Scientist: The target is a DUF2087 domain-containing protein from Sphingomonadaceae: MYADELQQELLALDTVLQDREVNRNERATILIAECLGSGPMPGPEIIDRLHQLGFNRRHVGIRLERDRGGPWRRTDDGHYQLNP

The starting antibody Fv has heavy (HC) and light (LC) chains, each numbered sequentially: VH: EVQLVESGGGLVQPGGSLRLSCAASGLELHKNAMSWVRQAPGKGLEWVSVFIVLGFTLNADSVKGRFTISRDNSKNTLYLQMNSLRAEDTAVYYCARQTRSQTLDVWGQGTTVTVSS VL: DIQMTQSPSSLSASVGDRVTITCRASQSIGTSLNWYQQKPGKAPKLLIYAASNLQSGVPSRFSGSGSGTDFTLTISSLQPEDFAIYYCQESLVNTFQLTFGPGTKVDIK

Folding the sequences together gives this model.
């Protein structure tokens, strides 16, 4: 279970997103991008962090792939990173 | 060397509009949360707005509905669009990098906005 | 919402004096407290983050302490270049909004 500074930030951000009535798909995309804000991250870690917030693991995996080529890319080592 | 340079301030009448710019060098804006902070003459610091990620932004209640923060990644530039300006918006406006720990560790030198008849 | 207060609102001190500035939060913020220095006509500059960590390039005469609701910035031996206004700021990761204290003005006597 994650309890680091990033996880606290993700929980706070998702609370704000819910208050702003941002839909679940868009919340997932924003939260994934926040995970990637300080550098590349492995897909399993991204999925675990969002699952800890209440997202379905398969749903997160689908968002990672659907948004690939848009806000982020996947590198050969299985990490994701933000596009410019 | 990391630098933030604000521009676009000036004198404007109440009800008018102004767009501030913050050009960044030495850091990539798309990887960083960024805030605008203002300071009225002789007063303290007041947080105005933050651009967090992927176009998700927050504004202080005092400017909600009137100010819009945005970012152009290709120009590495942050903006503050200010509409329906009021006398109480008169201030020096700073842009700053907001770290994950909610710390403003890099500041610009500020640009002055004066709202007066 | 978190309210921040500072005391004193202003002070005058001589070069070499030990100066202490207090910041209080309306609720516990752990060690999530930053200090900034602002010289006349200049932008603020980060001095201390997370209550007690000195930012790179900041002279060691500056130190911070406290946790919970009460925090202190100390200048162990005031120098002429320390004439400035000092702001505290809560850095809780819960709303992404920032709240500053009202500032403490330090004048050189």
């Amino acid at each position: 279970m994650y309890a680091d500074e990033l996880q606290q930030e993700l929980l706070a951000l998702d609370t704000v997103l819910q208050d702003r009535e941002v839909n679940r798909n868009e919340r997932a995309t924003i939260l994934i991008a926040e995970c990637l804000g300080s550098g590349p991250m492995p897909g399993p870690e991204i999925i675990d962090r969002l699952h800890q917030l209440g997202f379905n693991r398969r749903h997160v995996g689908i968002r990672l792939e659907r948004d690939r080529g848009g806000p982020w890319r996947r590198t050969d080592d299985g990490h994701y990173q933000l596009n410019p | 060397e990391v630098q933030l340079v604000e521009s676009g301030g000036g004198l404007v009448q109440p009800g008018g509009s102004l767009r501030l710019s913050c050009a960044a060098s030495g850091l990539e804006l798309h990887k960083n949360a960024m805030s605008w902070v203002r300071q009225a003459p002789g007063k303290g610091l007041e947080w105005v707005s933050v651009f967090i990620v992927l176009g998700f932004t927050l504004n202080a209640d005092s400017v909600k509905g009137r100010f819009t923060i945005s970012r152009d990644n290709s120009k590495n530039t942050l903006y503050l669009q200010m509409n329906s300006l009021r006398a109480e918006d008169t201030a020096v406006y700073y842009c700053a990098r907001q770290t994950r720990s909610q710390t403003l560790d890099v500041w610009g030198q500020g640009t002055t906005v004066t709202v007066s008849s | 919402d978190i309210q921040m207060t500072q005391s004193p609102s202003s002070l005058s001190a001589s070069v070499g004096d030990r100066v202490t500035i207090t910041c209080r939060a309306s609720q516990s913020i752990g060690t999530s407290l930053n200090w900034y220095q602002q010289k006349p006509g200049k932008a603020p500059k980060l001095l201390i983050y997370a209550a007690s960590n000195l930012q790179s390039g900041v002279p060691s005469r500056f130190s911070g302490s406290g946790s919970g609701t009460d925090f202190t910035l100390t200048i162990s031996s005031l120098q002429p270049e320390d004439f400035a206004i000092y702001y505290c700021q809560e850095s809780l990761v819960n709303t992404f909004q920032l709240t500053f204290g009202p500032g403490t003005k330090v004048d050189i006597k």

All structures and outcomes here are computed, not measured.

Round one is HC Phe56Pro/Arg100Lys. The phenylalanine rests against target Leu13, Val16, Leu17 and Arg20. The arginine touches target Leu6, salt-bridges Glu9 and Glu34, and hydrogen-bonds to Ser38. Does the antibody now bind more or less avidly?

Colleague: Far less avidly, the prediction says, with no reliable pose, so the starting design stays. Losing the ring and shortening the charged side chain could both matter.

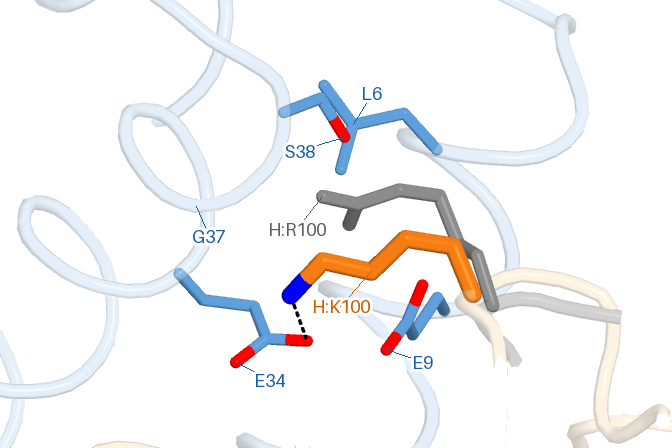
HC Arg100Lys near target Glu9, Glu34 and Ser38, with the old side chain gray, the new one orange and target residues blue. Here and below, any dashes link polar atoms that lie close in one sampled model; the text goes by what most predictions agree on, which may be fewer bonds.

Scientist: HC Ser101 makes a backbone hydrogen bond to target Glu5, and LC Phe96 covers target Glu9, Ala12 and Leu13. Does HC Ser101Asp with LC Phe96Ile raise, lower or preserve binding?

Colleague: It lowers predicted binding sharply. The new contacts are uncertain, but aspartate may be repelled by this acidic helix, and isoleucine may cover less of it.

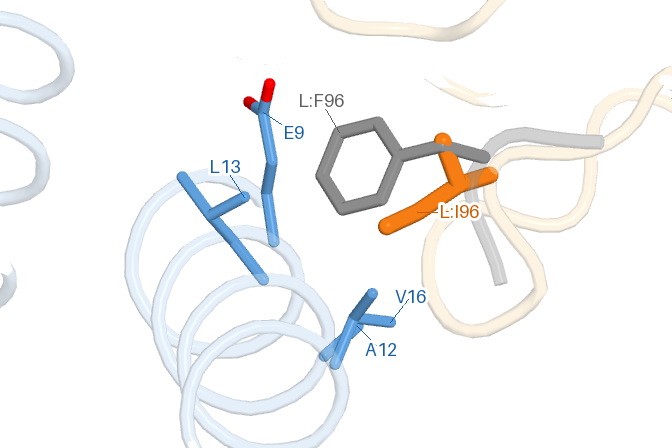
LC Phe96Ile near target Glu9, Ala12 and Leu13.

Scientist: Next is HC Lys31Leu/Leu58Val/Arg100Ser with LC Asn94Thr. Arginine aside, the old residues only graze target Gly37, Val16, Arg20 and Ala12. Does this bind less or more avidly than the best design so far?

Colleague: Much less avidly, as modelled, and without a dependable pose. Serine cannot replace the arginine's salt bridges, though four replacements leave the cause open.

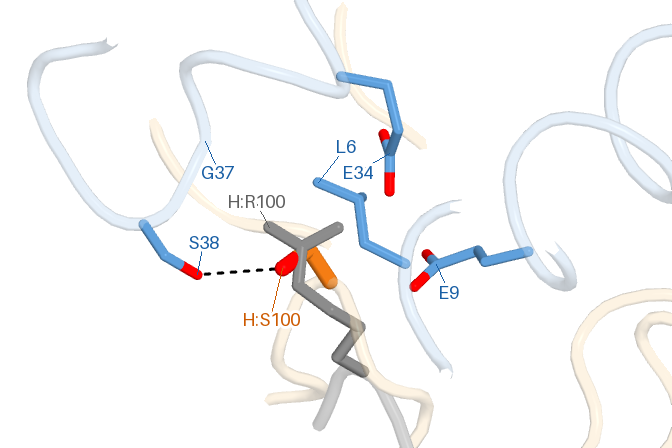
HC Arg100Ser near target Glu9, Glu34 and Ser38.

Scientist: HC His30Leu/Val53Pro/Phe56Leu/Leu58Pro changes the histidine on target Leu82 and Pro84, the valine on target Ala33, and both residues near target Val16. Does it gain or lose affinity?

Colleague: It loses a great deal of predicted affinity. No clear pose emerges; perhaps two prolines distort CDR-H2.

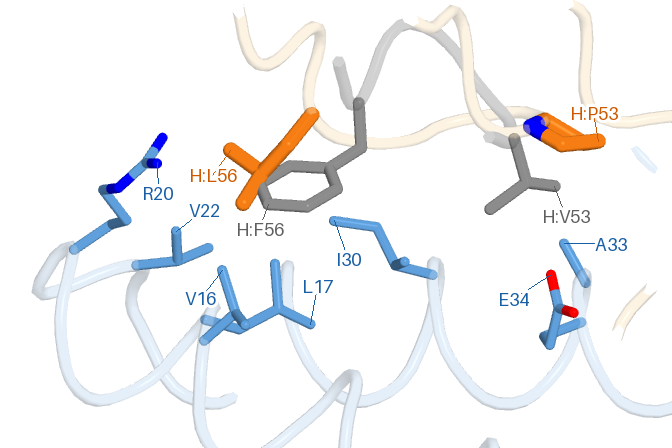
HC Val53Pro/Phe56Leu near target Val16, Leu17 and Ala33.

Scientist: HC Leu54 sits against target Thr29, Ala33 and Pro71. Is HC Leu54Ile, with LC Phe96Leu over target Ala12, a help, a hindrance or neither?

Colleague: A predicted hindrance. Isoleucine trades target Thr29 for Ile30. Leucine keeps target Leu13 but exchanges Glu9 and Ala12 for Val16, and HC Phe56 loses target Arg20. Shape seems to matter beyond hydrophobicity.

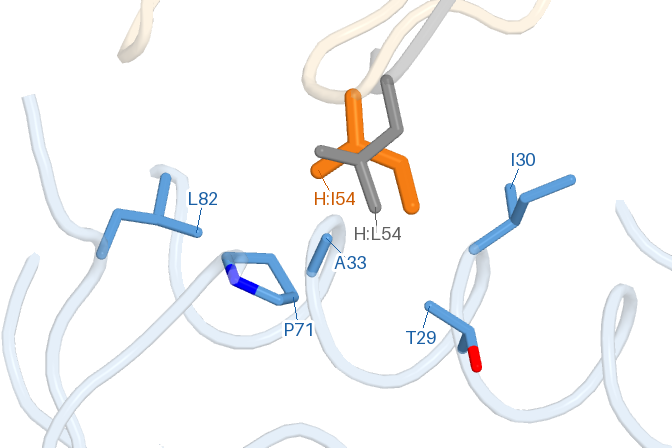
HC Leu54Ile near target Thr29, Ile30, Ala33 and Pro71.

Scientist: HC Leu58His/Ser101Thr alters the leucine brushing target Val16 and Arg20 and the serine bonded to target Glu5. Afterward, is binding more or less avid?

Colleague: Less avid, by the prediction. The placement is too uncertain for contacts to explain why.

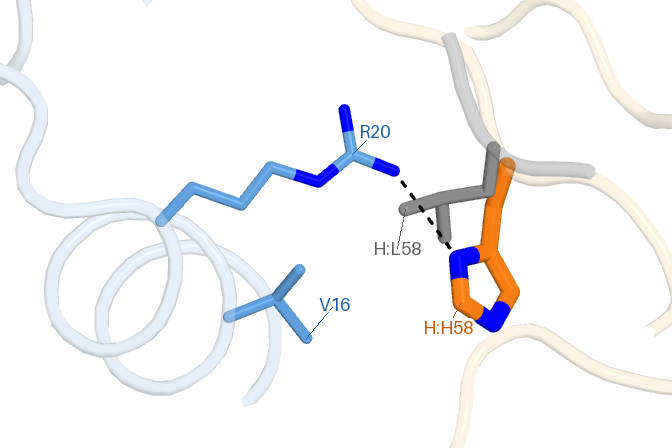
HC Leu58His near target Val16 and Arg20.

Scientist: HC Ile52 touches target Leu13, and HC Thr57 has a backbone hydrogen bond to target Arg20. Does HC Ile52Ser/Thr57Val raise, lower or preserve binding?

Colleague: It greatly lowers computed binding, leaving no trustworthy pose. Valine could keep a backbone bond, so lost hydrophobic cover on target Leu13 seems the likelier cause.

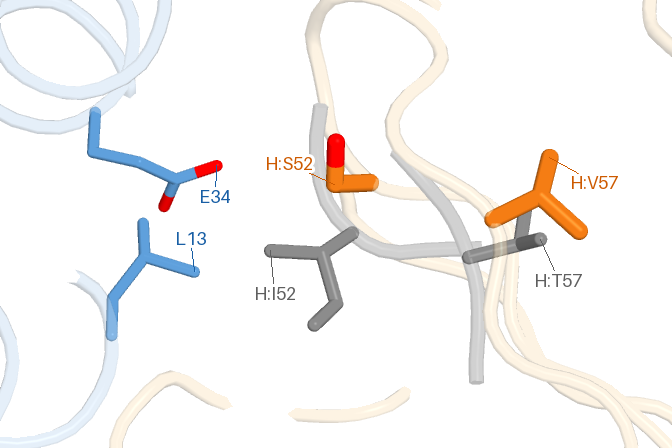
HC Ile52Ser/Thr57Val near target Leu13 and Glu34.

Scientist: HC Leu58Arg/Arg100Ser changes the leucine beside target Arg20 and the arginine bridging target Glu9 and Glu34. Does it bind less or more avidly than the best design so far?

Colleague: Far less avidly in the model, with the pose unresolved. It plausibly removes favorable charge pairs while bringing two positive charges together.

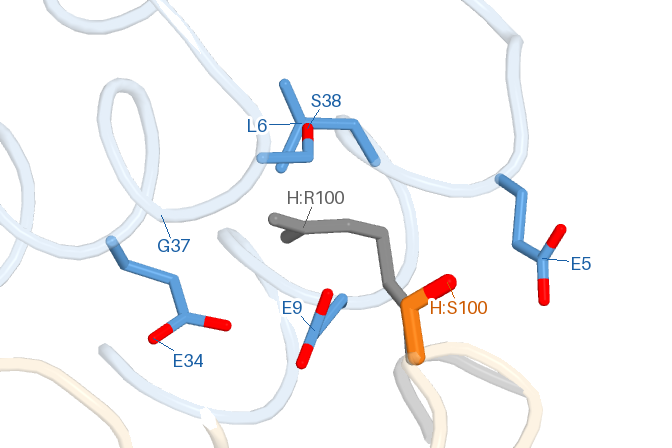
HC Arg100Ser, laid onto the earlier design's pose, near target Glu9 and Glu34.

Scientist: HC Phe56Tyr/Arg100His changes that same arginine and the ring on target Leu13 and Leu17. Is affinity gained or lost?

Colleague: Predicted affinity is lost, and the geometry is doubtful. Histidine, shorter and mostly neutral, probably suits the glutamates poorly, though tyrosine's hydroxyl could also cost something.

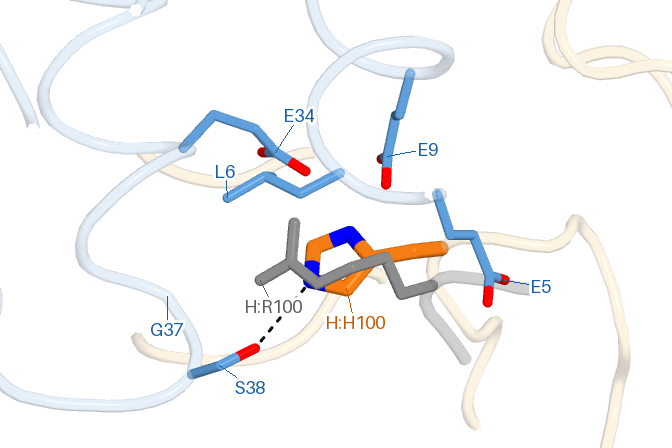
HC Arg100His near target Glu9, Glu34 and Ser38.

Scientist: HC Leu54Tyr with LC Phe96Tyr changes the contacts around target Ala33 and Ala12, respectively. What is your verdict?

Colleague: A hindrance to modelled binding, so the starting design still stands. Without a firm pose, I can only suggest that the larger, more polar tyrosines fit these patches poorly.

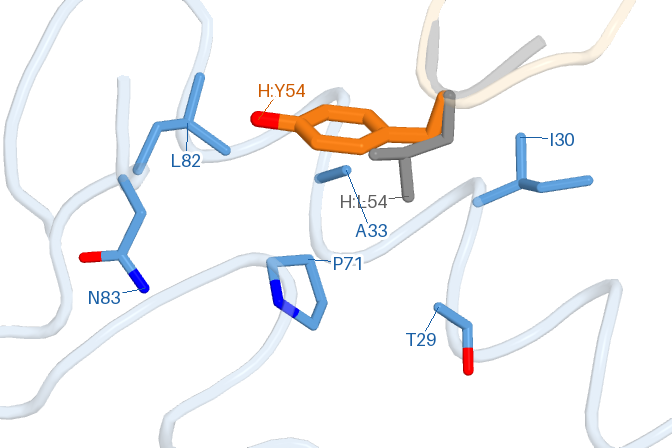
HC Leu54Tyr near target Thr29, Ala33 and Pro71.

Scientist: HC His30 lies on target Leu82 and Pro84, and LC Val93 on target Glu9. After HC His30Tyr with LC Val93Asp, is binding more or less avid?

Colleague: More avid, the model suggests, and both replacements carry forward. Tyrosine keeps the histidine's contacts and adds target Asn83, while aspartate only skims target Gln8, Glu9 and Ala12. The broader ring may explain the gain, but its effect isn't isolated.

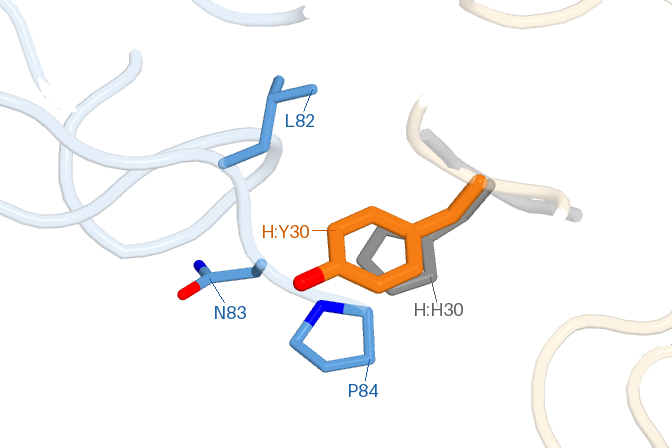
HC His30Tyr near target Leu82, Asn83 and Pro84.

Scientist: On that design, HC Leu54Thr with LC Phe96Tyr revisits the residues on target Ala33 and Ala12. Does it raise, lower or preserve binding?

Colleague: It lowers expected binding steeply and gives no convincing pose. Both positions again become more polar, which these patches may disfavor.

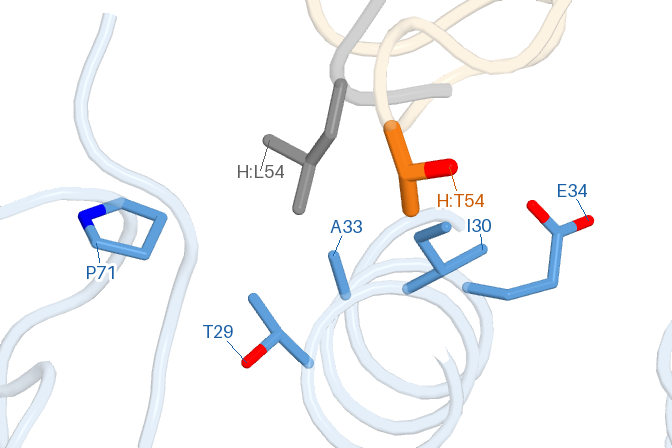
HC Leu54Thr near target Thr29, Ala33 and Pro71.

Scientist: HC Ala33 has no consistent target contact, and LC Thr95 just brushes target Val16. Does HC Ala33Lys with LC Thr95Ser bind less or more avidly than the best design so far?

Colleague: More avidly, as computed, and both are kept. Lysine forms salt bridges with target Glu9 and Glu34, while serine makes no lasting contact. Added positive charge by those glutamates is the likely benefit.

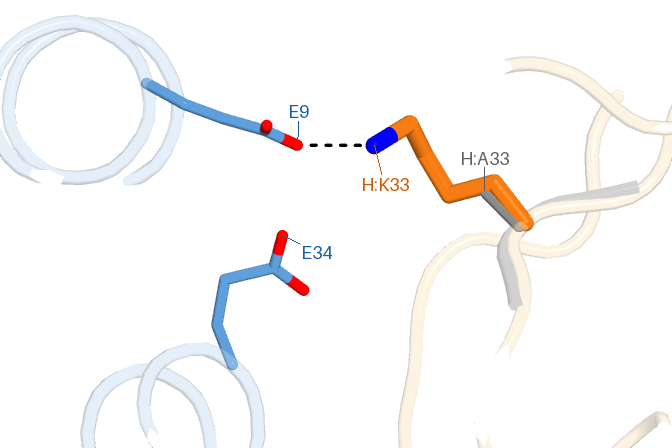
HC Ala33Lys near target Glu9 and Glu34.

Scientist: Now HC Lys31Leu/Thr103Ile with LC Thr31Ile/Ser32Lys. Of the old residues, only HC Lys31 reaches the target, faintly, at Gly37. Does the variant gain or lose affinity?

Colleague: It gains predicted affinity, and all four stay. HC Leu31 meets target Leu82, LC Lys32 grazes target Gln8, and neither isoleucine makes steady contact. HC Ser101 gains a hydrogen bond to target Glu5, while HC Arg100 loses its salt bridge to target Glu9. The extra hydrophobic packing may help, though the credit can't be divided.

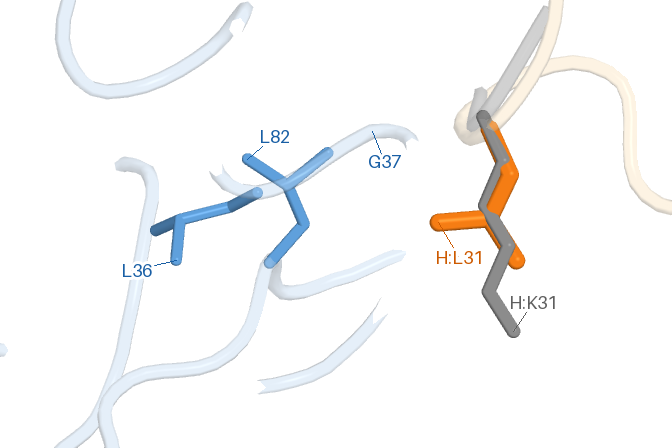
HC Lys31Leu near target Leu36, Gly37 and Leu82.

Scientist: HC Val53Asp/Leu54Asn replaces both residues resting on target Ala33. A help, a hindrance or neither?

Colleague: A hindrance, by the prediction. Aspartate keeps that contact but sits close to the like charge of target Glu34. Asparagine exchanges the leucine's contacts for target Ile30, which HC Phe56 also picks up. Repulsion and poorer hydrophobic cover probably both contribute.

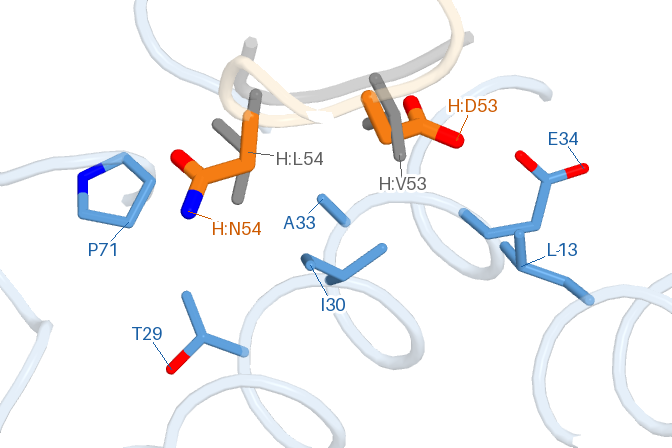
HC Val53Asp/Leu54Asn near target Ile30, Ala33 and Glu34.

Scientist: Take HC Leu31Ile/Leu54Ile/Leu58Val with LC Phe96Leu, where the old contacts include target Leu82, Pro71, Val16 and Leu13, respectively. Is binding then more or less avid?

Colleague: Far less avid, as modelled. HC Ile31 loosens from target Leu82, HC Ile54 trades target Pro71 for Ile30, and HC Val58 leaves target Val16. HC Arg100 also loses packing on target Glu5. New contacts, including LC Leu96 on target Val16, apparently don't compensate. Side chains branched near the backbone may lack leucine's reach.

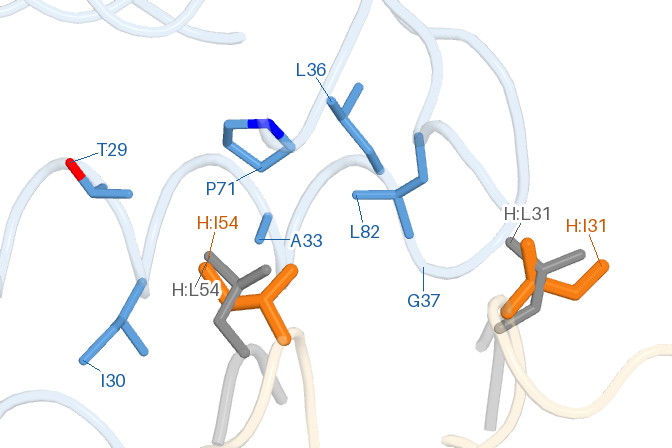
HC Leu31Ile/Leu54Ile near target Ala33, Pro71 and Leu82.

Scientist: HC Phe56Trp/Leu58Val changes the ring spanning target Leu13 to Arg20 and the leucine on target Val16. Does it raise, lower or preserve binding?

Colleague: It lowers predicted binding greatly. Tryptophan keeps target Leu17 and Arg20 but swaps Leu13 and Val16 for Val22 and Ile30, and valine merely grazes target Arg20. Together they seem to uncover part of the helix's hydrophobic face.

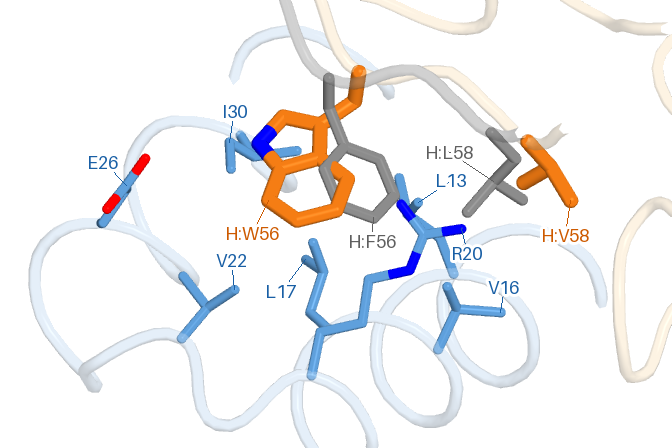
HC Phe56Trp/Leu58Val near target Leu13, Val16, Val22 and Ile30.

Scientist: Which design is best overall?

Colleague: The one from round fourteen, with HC His30Tyr/Lys31Leu/Ala33Lys/Thr103Ile and LC Thr31Ile/Ser32Lys/Val93Asp/Thr95Ser. Its interface is confidently modelled, and it is predicted to bind far better than the start: VH: EVQLVESGGGLVQPGGSLRLSCAASGLELYLNKMSWVRQAPGKGLEWVSVFIVLGFTLNADSVKGRFTISRDNSKNTLYLQMNSLRAEDTAVYYCARQTRSQILDVWGQGTTVTVSS VL: DIQMTQSPSSLSASVGDRVTITCRASQSIGIKLNWYQQKPGKAPKLLIYAASNLQSGVPSRFSGSGSGTDFTLTISSLQPEDFAIYYCQESLDNSFQLTFGPGTKVDIK

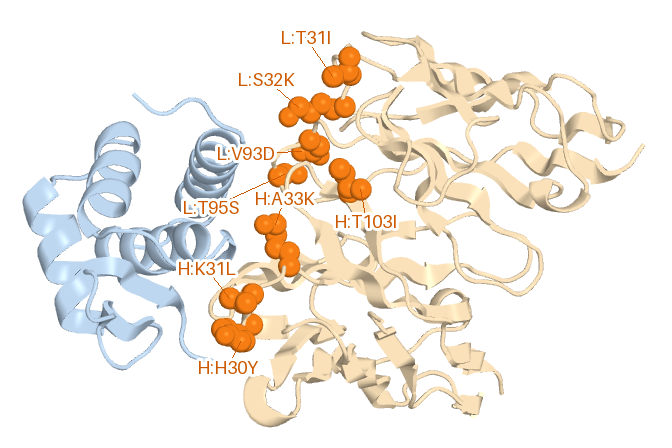
The final complex, with the target pale blue, the binder pale orange and side chains that differ from the start as orange spheres.

Scientist: What does this target want from a binder?

Colleague: The predictions favor well-fitted hydrophobic side chains on its helices. HC Ile52, HC Phe56, HC Leu58 and LC Phe96 cover the face around target Leu13 and Val16, while HC Val53 and HC Leu54 cover target Ala33. Around target Leu82, they favor HC Tyr30 and HC Leu31.

The acidic patch appears to want positive charge and hydrogen-bond donors. HC Lys33 ends up holding the salt bridges to target Glu9 and Glu34. HC Arg100 lies along target Glu5, Leu6 and Glu9 and bonds to Ser38, while HC Ser101 and HC Gln102 add hydrogen bonds to the patch.

Because replacements always come in groups, individual preferences remain inferences. Still, the predictions argue against replacing HC Arg100, putting prolines in CDR-H2, placing an acid beside target Glu34, making the central hydrophobic contacts polar, or exchanging either interface phenylalanine, even for a similar residue.